The target is the UPF0173 metal-dependent hydrolase DR_0006 from Deinococcus radiodurans.

Target sequence: MLKIRSLGHSTFFLDDGTHRLLIEPFLEGNPRCPVTLGEVQSWQPSAVLISHAHGDHWGNALDFGRAGVPIIATAEIAGYAGAHGANNAVGMNIGGTYRAEWGSVSLTPAWHSSSFPDGTYGGMPTGLVIEFGGQRLYFAGDTALFSDMRLIGDRELDLAFLPIGDHYTMGPEEAGRTLDLLRPRVAIPMHYATFPALTGDPAVFRTEGERRGVEVRVLDPGETTEL

Starting nanobody: QVQLQESGGGLVQPGGSLRLSCAASGFTSDDYVESWVRQAPGEGREWVSSILSDGSAKYYADSVKGRFTIARDNVKNTLYLLMDSLKSDDTAVYYCARVDFDPGFGFRLYWGQGTQVTVSS

Structure prediction before any mutation:
Amino acid sequence: MLKIRSLGHSTFFLDDGTHRLLIEPFLEGNPRCPVTLGEVQSWQPSAVLISHAHGDHWGNALDFGRAGVPIIATAEIAGYAGAHGANNAVGMNIGGTYRAEWGSVSLTPAWHSSSFPDGTYGGMPTGLVIEFGGQRLYFAGDTALFSDMRLIGDRELDLAFLPIGDHYTMGPEEAGRTLDLLRPRVAIPMHYATFPALTGDPAVFRTEGERRGVEVRVLDPGETTEL
Amino acid sequence: QVQLQESGGGLVQPGGSLRLSCAASGFTSDDYVESWVRQAPGEGREWVSSILSDGSAKYYADSVKGRFTIARDNVKNTLYLLMDSLKSDDTAVYYCARVDFDPGFGFRLYWGQGTQVTVSS
Repeated sequence: MLKIRSLGHSTFFLDDGTHRLLIEPFLEGNPRCPVTLGEVQSWQPSAVLISHAHGDHWGNALDFGRAGVPIIATAEIAGYAGAHGANNAVGMNIGGTYRAEWGSVSLTPAWHSSSFPDGTYGGMPTGLVIEFGGQRLYFAGDTALFSDMRLIGDRELDLAFLPIGDHYTMGPEEAGRTLDLLRPRVAIPMHYATFPALTGDPAVFRTEGERRGVEVRVLDPGETTEL
Repeated sequence: QVQLQESGGGLVQPGGSLRLSCAASGFTSDDYVESWVRQAPGEGREWVSSILSDGSAKYYADSVKGRFTIARDNVKNTLYLLMDSLKSDDTAVYYCARVDFDPGFGFRLYWGQGTQVTVSS
């Protein structure tokens, strides 16, 4: 019953039949994004979730936040959103859980960095554990492999979204190693092929998942999968 | 100090062709993507096509596949869009856009001023 649609790079749209979540709204300027900002606005997301403030994740968040859609992120990102007219932003931090009528979001560590395109400090970068549509999802954001992923995996994940692009994040082999810690039922690679430096190959990640008995679903931009 | 400047727009008949150009200056990164994005009257922006800076991949919207070709001349630092078999629905302002890595800020989006393409009815 949960529909998951890739909008390219790390941008995903989740639909449980009643509510809709937009993760990492990098829409305009995203060469992999098959839809317009206006189209996604017309889908009326219930919330926007942001892992960290880099422009290829933060993206068009304000276009939704200024229209009243809650932006859910770290205190620093929510504060920035509020200062720029997104008055419903929800600030939280690593280890906390925000509960809503549609489910919940918990923030996890991520080993990366976080600043807005204008240079403003974006807080600590995060991953997200999302309870939505009866599923427990881990959205890693941008990160390296790290041992505390075992604690995240202890939550018993139905799905993990993992960056594989290399250079700015872990590559596909290291993302494969995260599966030993995260132990998800399904994994979706993300954050590859968008820029020349992102050379990570999703076929390599698929092989890593197969070796570990984890189902890997490689979504082309615009493609939907169901859990 | 960075600049994107489009040219080559104009009035054409249905079935005709145009070549748009976008000259880039002042940029120093080799890790970027350049795109064409269009906006018809009363509509939102619509992504048209993108090319990675090293030419390794090109992407097209379904509405233009087979009719438009994106290309880049790295010597002239100029992005092109060759538009063939033009339709009235292609009438729009065409913008050049660039997402470029900026040390200290991460990826940043830059826009040109736009060039008008009008396909006569």

All structures and changes in binding described here are predictions, not measurements.

The first mutant carries Y to V at position 32 and G to R at position 104, and its predicted affinity roughly matches that of the starting nanobody, which remains the template. Position 32, in CDR1, only grazes target P196 with either side chain. In CDR3, R104 makes a backbone hydrogen bond to target H54 and its neighbours gain contacts, but binder F107 leaves target Y168 and F195. The gains and losses may cancel.

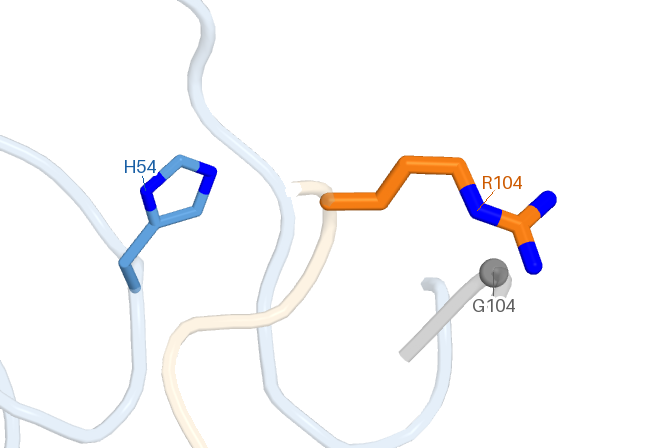
G to R at position 104 near target H54, with the old binder laid onto the new pose (old side chain gray, new orange, target blue). In every panel, a dashed line is a polar contact in that particular model; only those that persist from model to model count as bonds in the text.

One would expect the mutant with F to Y at position 101 and F to L at position 107 to bind far more weakly than the template. Both CDR3 phenylalanines originally rest against target Y168, and F107 also meets target F195. The mutant cannot be placed reliably; adding a hydroxyl while removing a ring may disrupt this aromatic cluster.

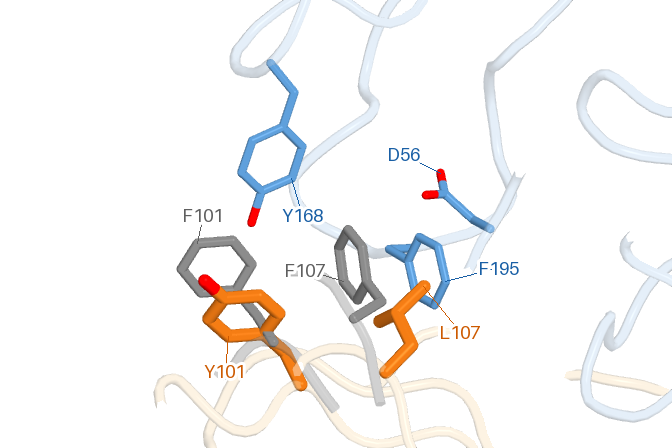
F to Y at position 101 and F to L at position 107, with target D56, Y168 and F195.

If Y to W at position 32 and F to K at position 105 are made, the binder is predicted to bind worse. W32 stays at the margin, while K105 in CDR3 lies along target P117, D118 and G119, as the phenylalanine does. A flexible lysine may cover this loop less well than a flat ring, and no salt bridge to target D118 appears.

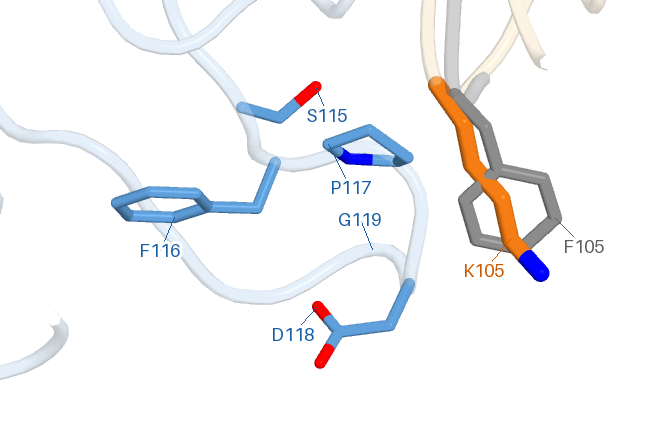
F to K at position 105, beside target residues S115 to G119.

The mutant with Y to A at position 59 and F to W at position 101 behaves in the model as a poorer binder. In CDR2, Y59 leans on target R32 and hydrogen-bonds to the backbone of target A193; alanine does neither. W101 keeps target Y168, but binder W47 and L52 lose their packing. The thinner interface around CDR2 is a plausible cause.

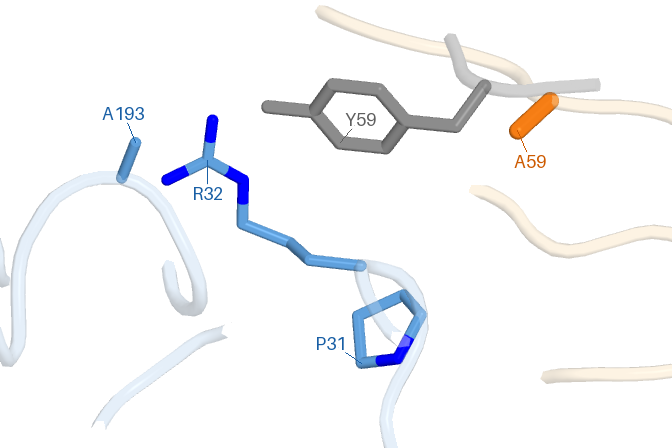
Y to A at position 59, with target P31, R32 and A193.

Given S to N at position 53 and G to S at position 104, the binder is expected to engage the target far less readily. In the template, S53 of CDR2 merely brushes target P196, and G104 target S115. No dependable complex emerges, and such slight contacts do not explain the loss.

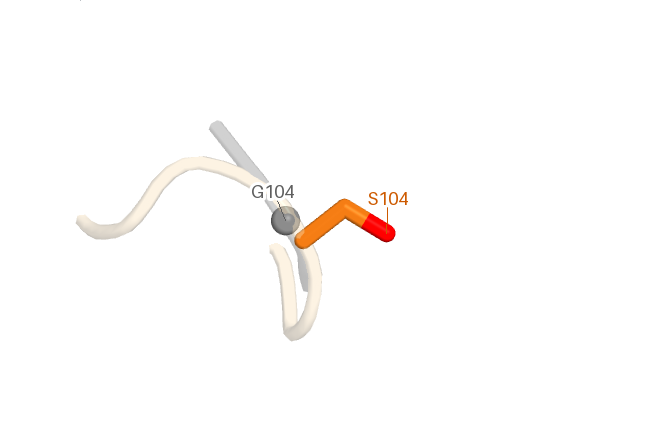
G to S at position 104, with no target residue close enough to draw.

With F to M at position 101 and P to A at position 103, predicted affinity increases, and this mutant becomes the template. Methionine preserves the contact with target Y168, while position 103 has no lasting contact before or after. A pliable hydrophobic side chain or a freer backbone may help CDR3 settle, although no new contact accounts for the gain.

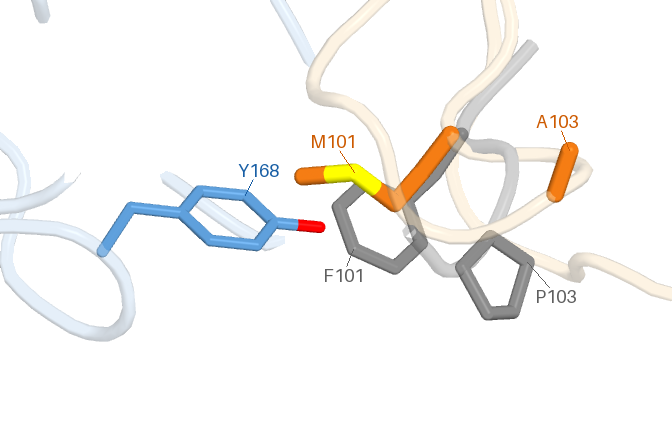
F to M at position 101 and P to A at position 103, with target Y168.

One would expect V to I at position 33 with G to T at position 106 to weaken binding greatly. V33 of CDR1 sits against target P31 and F195, and G106 of CDR3 skims target H54. The mutant has no trustworthy placement. An extra carbon may crowd a snug site, or threonine may restrict a turn that glycine allows.

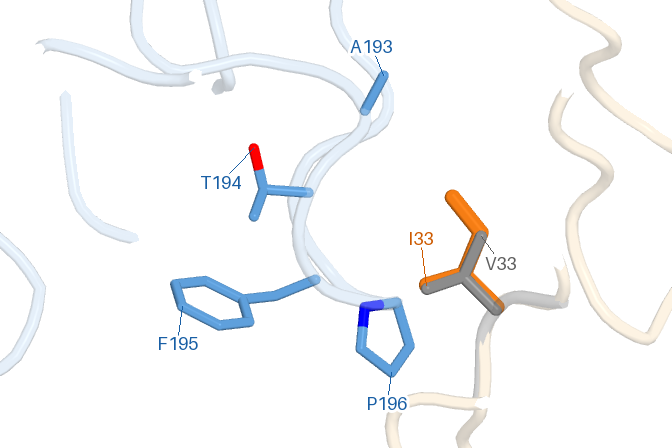
V to I at position 33 near target A193 to P196, with the old binder laid onto the new pose.

If D to R at position 54 and F to L at position 105 are made, predicted binding is far worse. The template sets D54 of CDR2 against target P196 and F105 against target G119. The mutant's position is uncertain, so the charge reversal and the lost ring both remain possible causes.

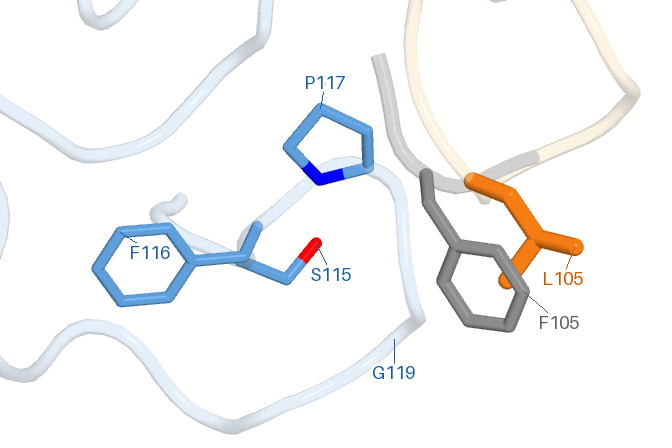
F to L at position 105, with target S115, F116, P117 and G119.

The mutant with Y to V at position 32 and F to P at position 107 is modelled as an improved binder and becomes the template. Position 107 gives up target Y168 and F195, keeps target D56, and now nestles against target H54 and G55. Binder F105 gains a backbone hydrogen bond to target S115. Proline may hold CDR3 in a shape that fits these loops. V32 remains peripheral, though its contribution cannot be separated.

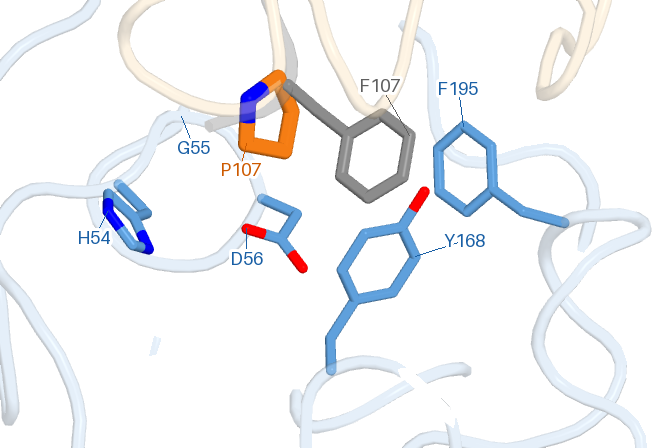
F to P at position 107, with target H54, G55, D56, Y168 and F195.

With V to A at position 99 and F to Y at position 105, computed affinity is about level with the template, which is retained. The smaller A99 in CDR3 keeps target F195 but loses target G29. Y105 contacts target S115 and G119 and makes a main-chain hydrogen bond with target G55, perhaps offsetting that loss.

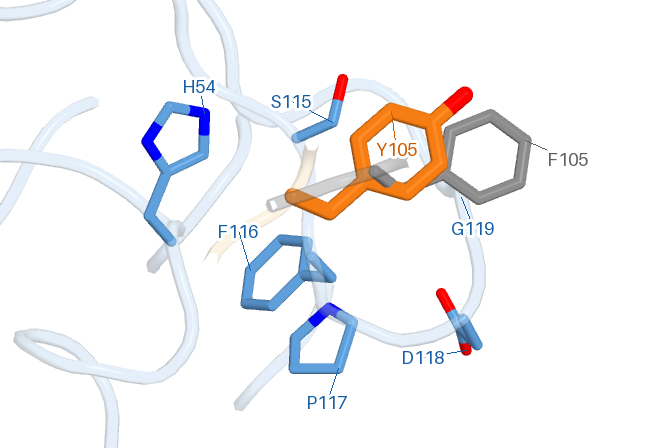
F to Y at position 105, with target H54 and S115 to G119.

One would expect the mutant with S to I at position 50 and D to V at position 102 to bind more weakly. Position 50 in CDR2 still meets target P31, and position 102 in CDR3 still just reaches target Y168. However, framework R45 loses its salt bridge to target E28, binder L52 leaves target F195, and binder Y59 loses a hydrogen bond to target R32. The bulkier isoleucine may shift this face of the binder.

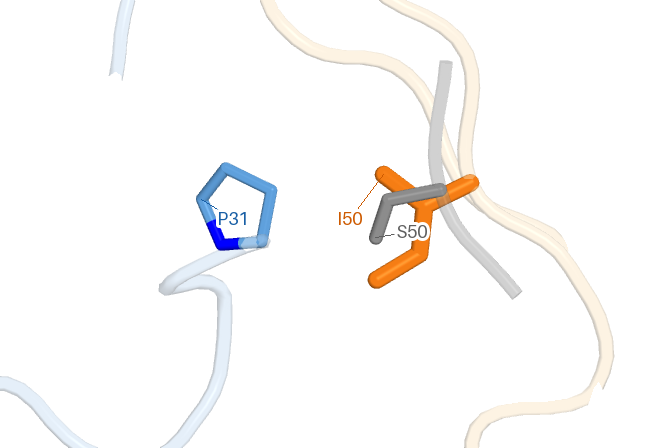
S to I at position 50, beside target P31.

If V to Y at position 32 and M to K at position 101 are made, the binder is predicted to bind worse. Y32 is again marginal. K101 retains target Y168 and F195 and adds a salt bridge to target D56, but the binder's polar links to target E28 and R32 disappear. Stripping water from a charge among aromatic rings may cost more than the new ion pair returns.

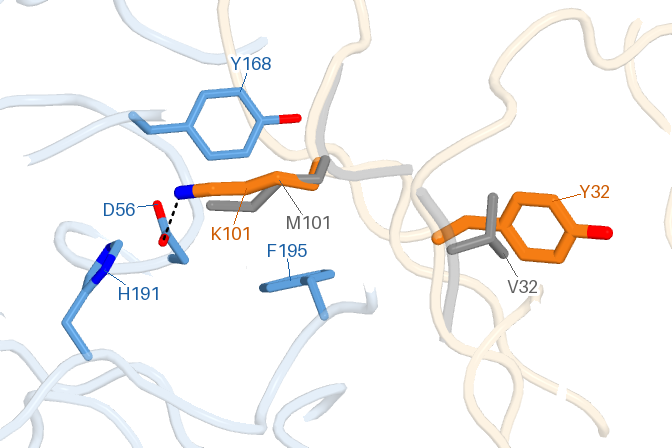
M to K at position 101 and V to Y at position 32, with target D56, Y168, H191 and F195.

The mutant with V to L at position 33 and V to T at position 99 is modelled as a severely compromised binder, without a credible bound arrangement. Both template valines touch target F195, so extra bulk or a hydroxyl may spoil a close nonpolar fit. Both enlargements of position 33 accompany large losses, although neither is tested alone.

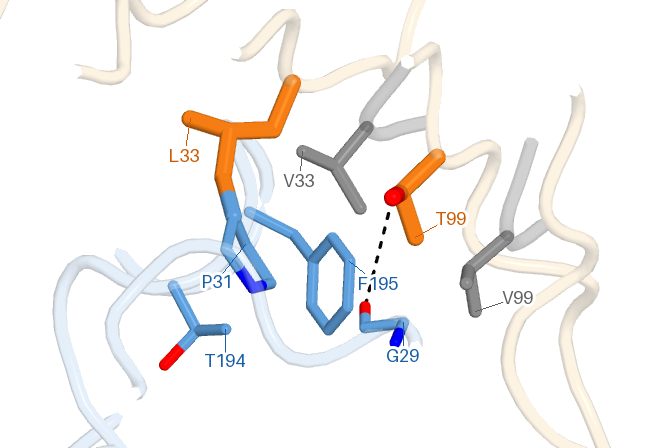
V to L at position 33 and V to T at position 99, with target G29, P31, T194 and F195.

Given E to D at position 34 and G to R at position 104, the binder is expected to engage the target more readily, and both edits enter the template. Neither D34 in CDR1 nor R104 holds a steady contact, so the effect is probably indirect. Binder M101 now reaches target D56, binder D102 hydrogen-bonds to target Y168, and binder F105 meets target D118. The same arginine brings no net gain in the first mutant, suggesting that D34 or the altered CDR3 matters.

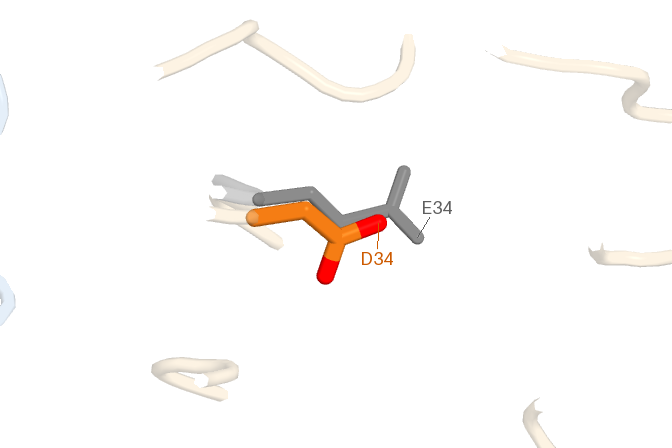
E to D at position 34, with no target residue close enough to draw.

With L to W at position 52 and R to V at position 108, predicted affinity falls steeply. L52 of CDR2 fits against target P31, F195 and P196, while R108 of CDR3 lies on target P117. The mutant yields no convincing complex. Tryptophan may be too large for the first site, or valine too short for the second.

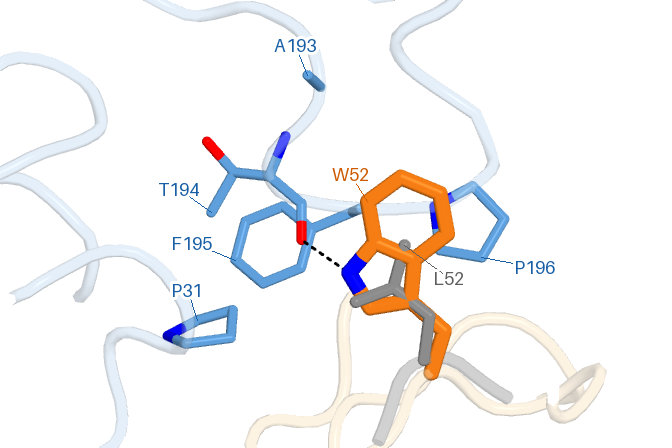
L to W at position 52, with target P31 and A193 to P196.

One would expect D to T at position 102 with R to G at position 104 to loosen binding. Threonine loses the aspartate's hydrogen bond to target Y168, and binder M101 leaves target D56. A carboxylate is plausibly the better partner for that tyrosine, though removing R104, which has no steady contact, may also reshape the loop.

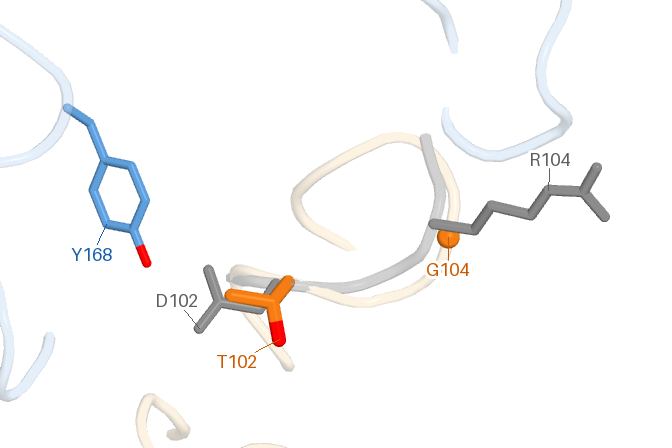
D to T at position 102 and R to G at position 104, with target Y168.

The best design overall, predicted to bind far better than the start, carries V32, D34, M101, A103, R104 and P107. Its interface is modelled with moderate confidence.

Final nanobody: QVQLQESGGGLVQPGGSLRLSCAASGFTSDDVVDSWVRQAPGEGREWVSSILSDGSAKYYADSVKGRFTIARDNVKNTLYLLMDSLKSDDTAVYYCARVDMDARFGPRLYWGQGTQVTVSS

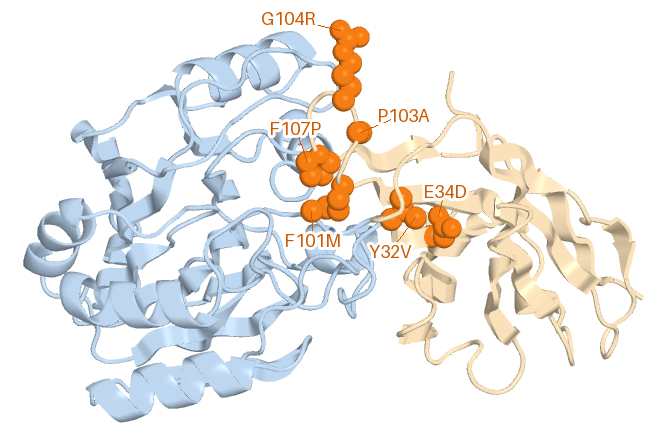
The final complex, with the target pale blue, the binder pale orange and side chains that differ from the start as orange spheres.

The predictions favor modestly sized side chains against target P31, F195 and P196: binder V33, S50 and L52, with a small nonpolar residue at position 99. Around target Y168 they favor hydrophobic binder M101 and hydrogen bonds from binder D31 and D102. Binder P107 suits target H54 to D56, an aromatic ring at position 105 suits target S115 to G119, and framework R45 offers a positive charge to target E28. Because the edits come in pairs, the cautions are tentative: avoid added bulk at binder positions 33, 50 and 52, lysine at 101 or 105, truncation of Y59, and loss of the carboxylate at 102.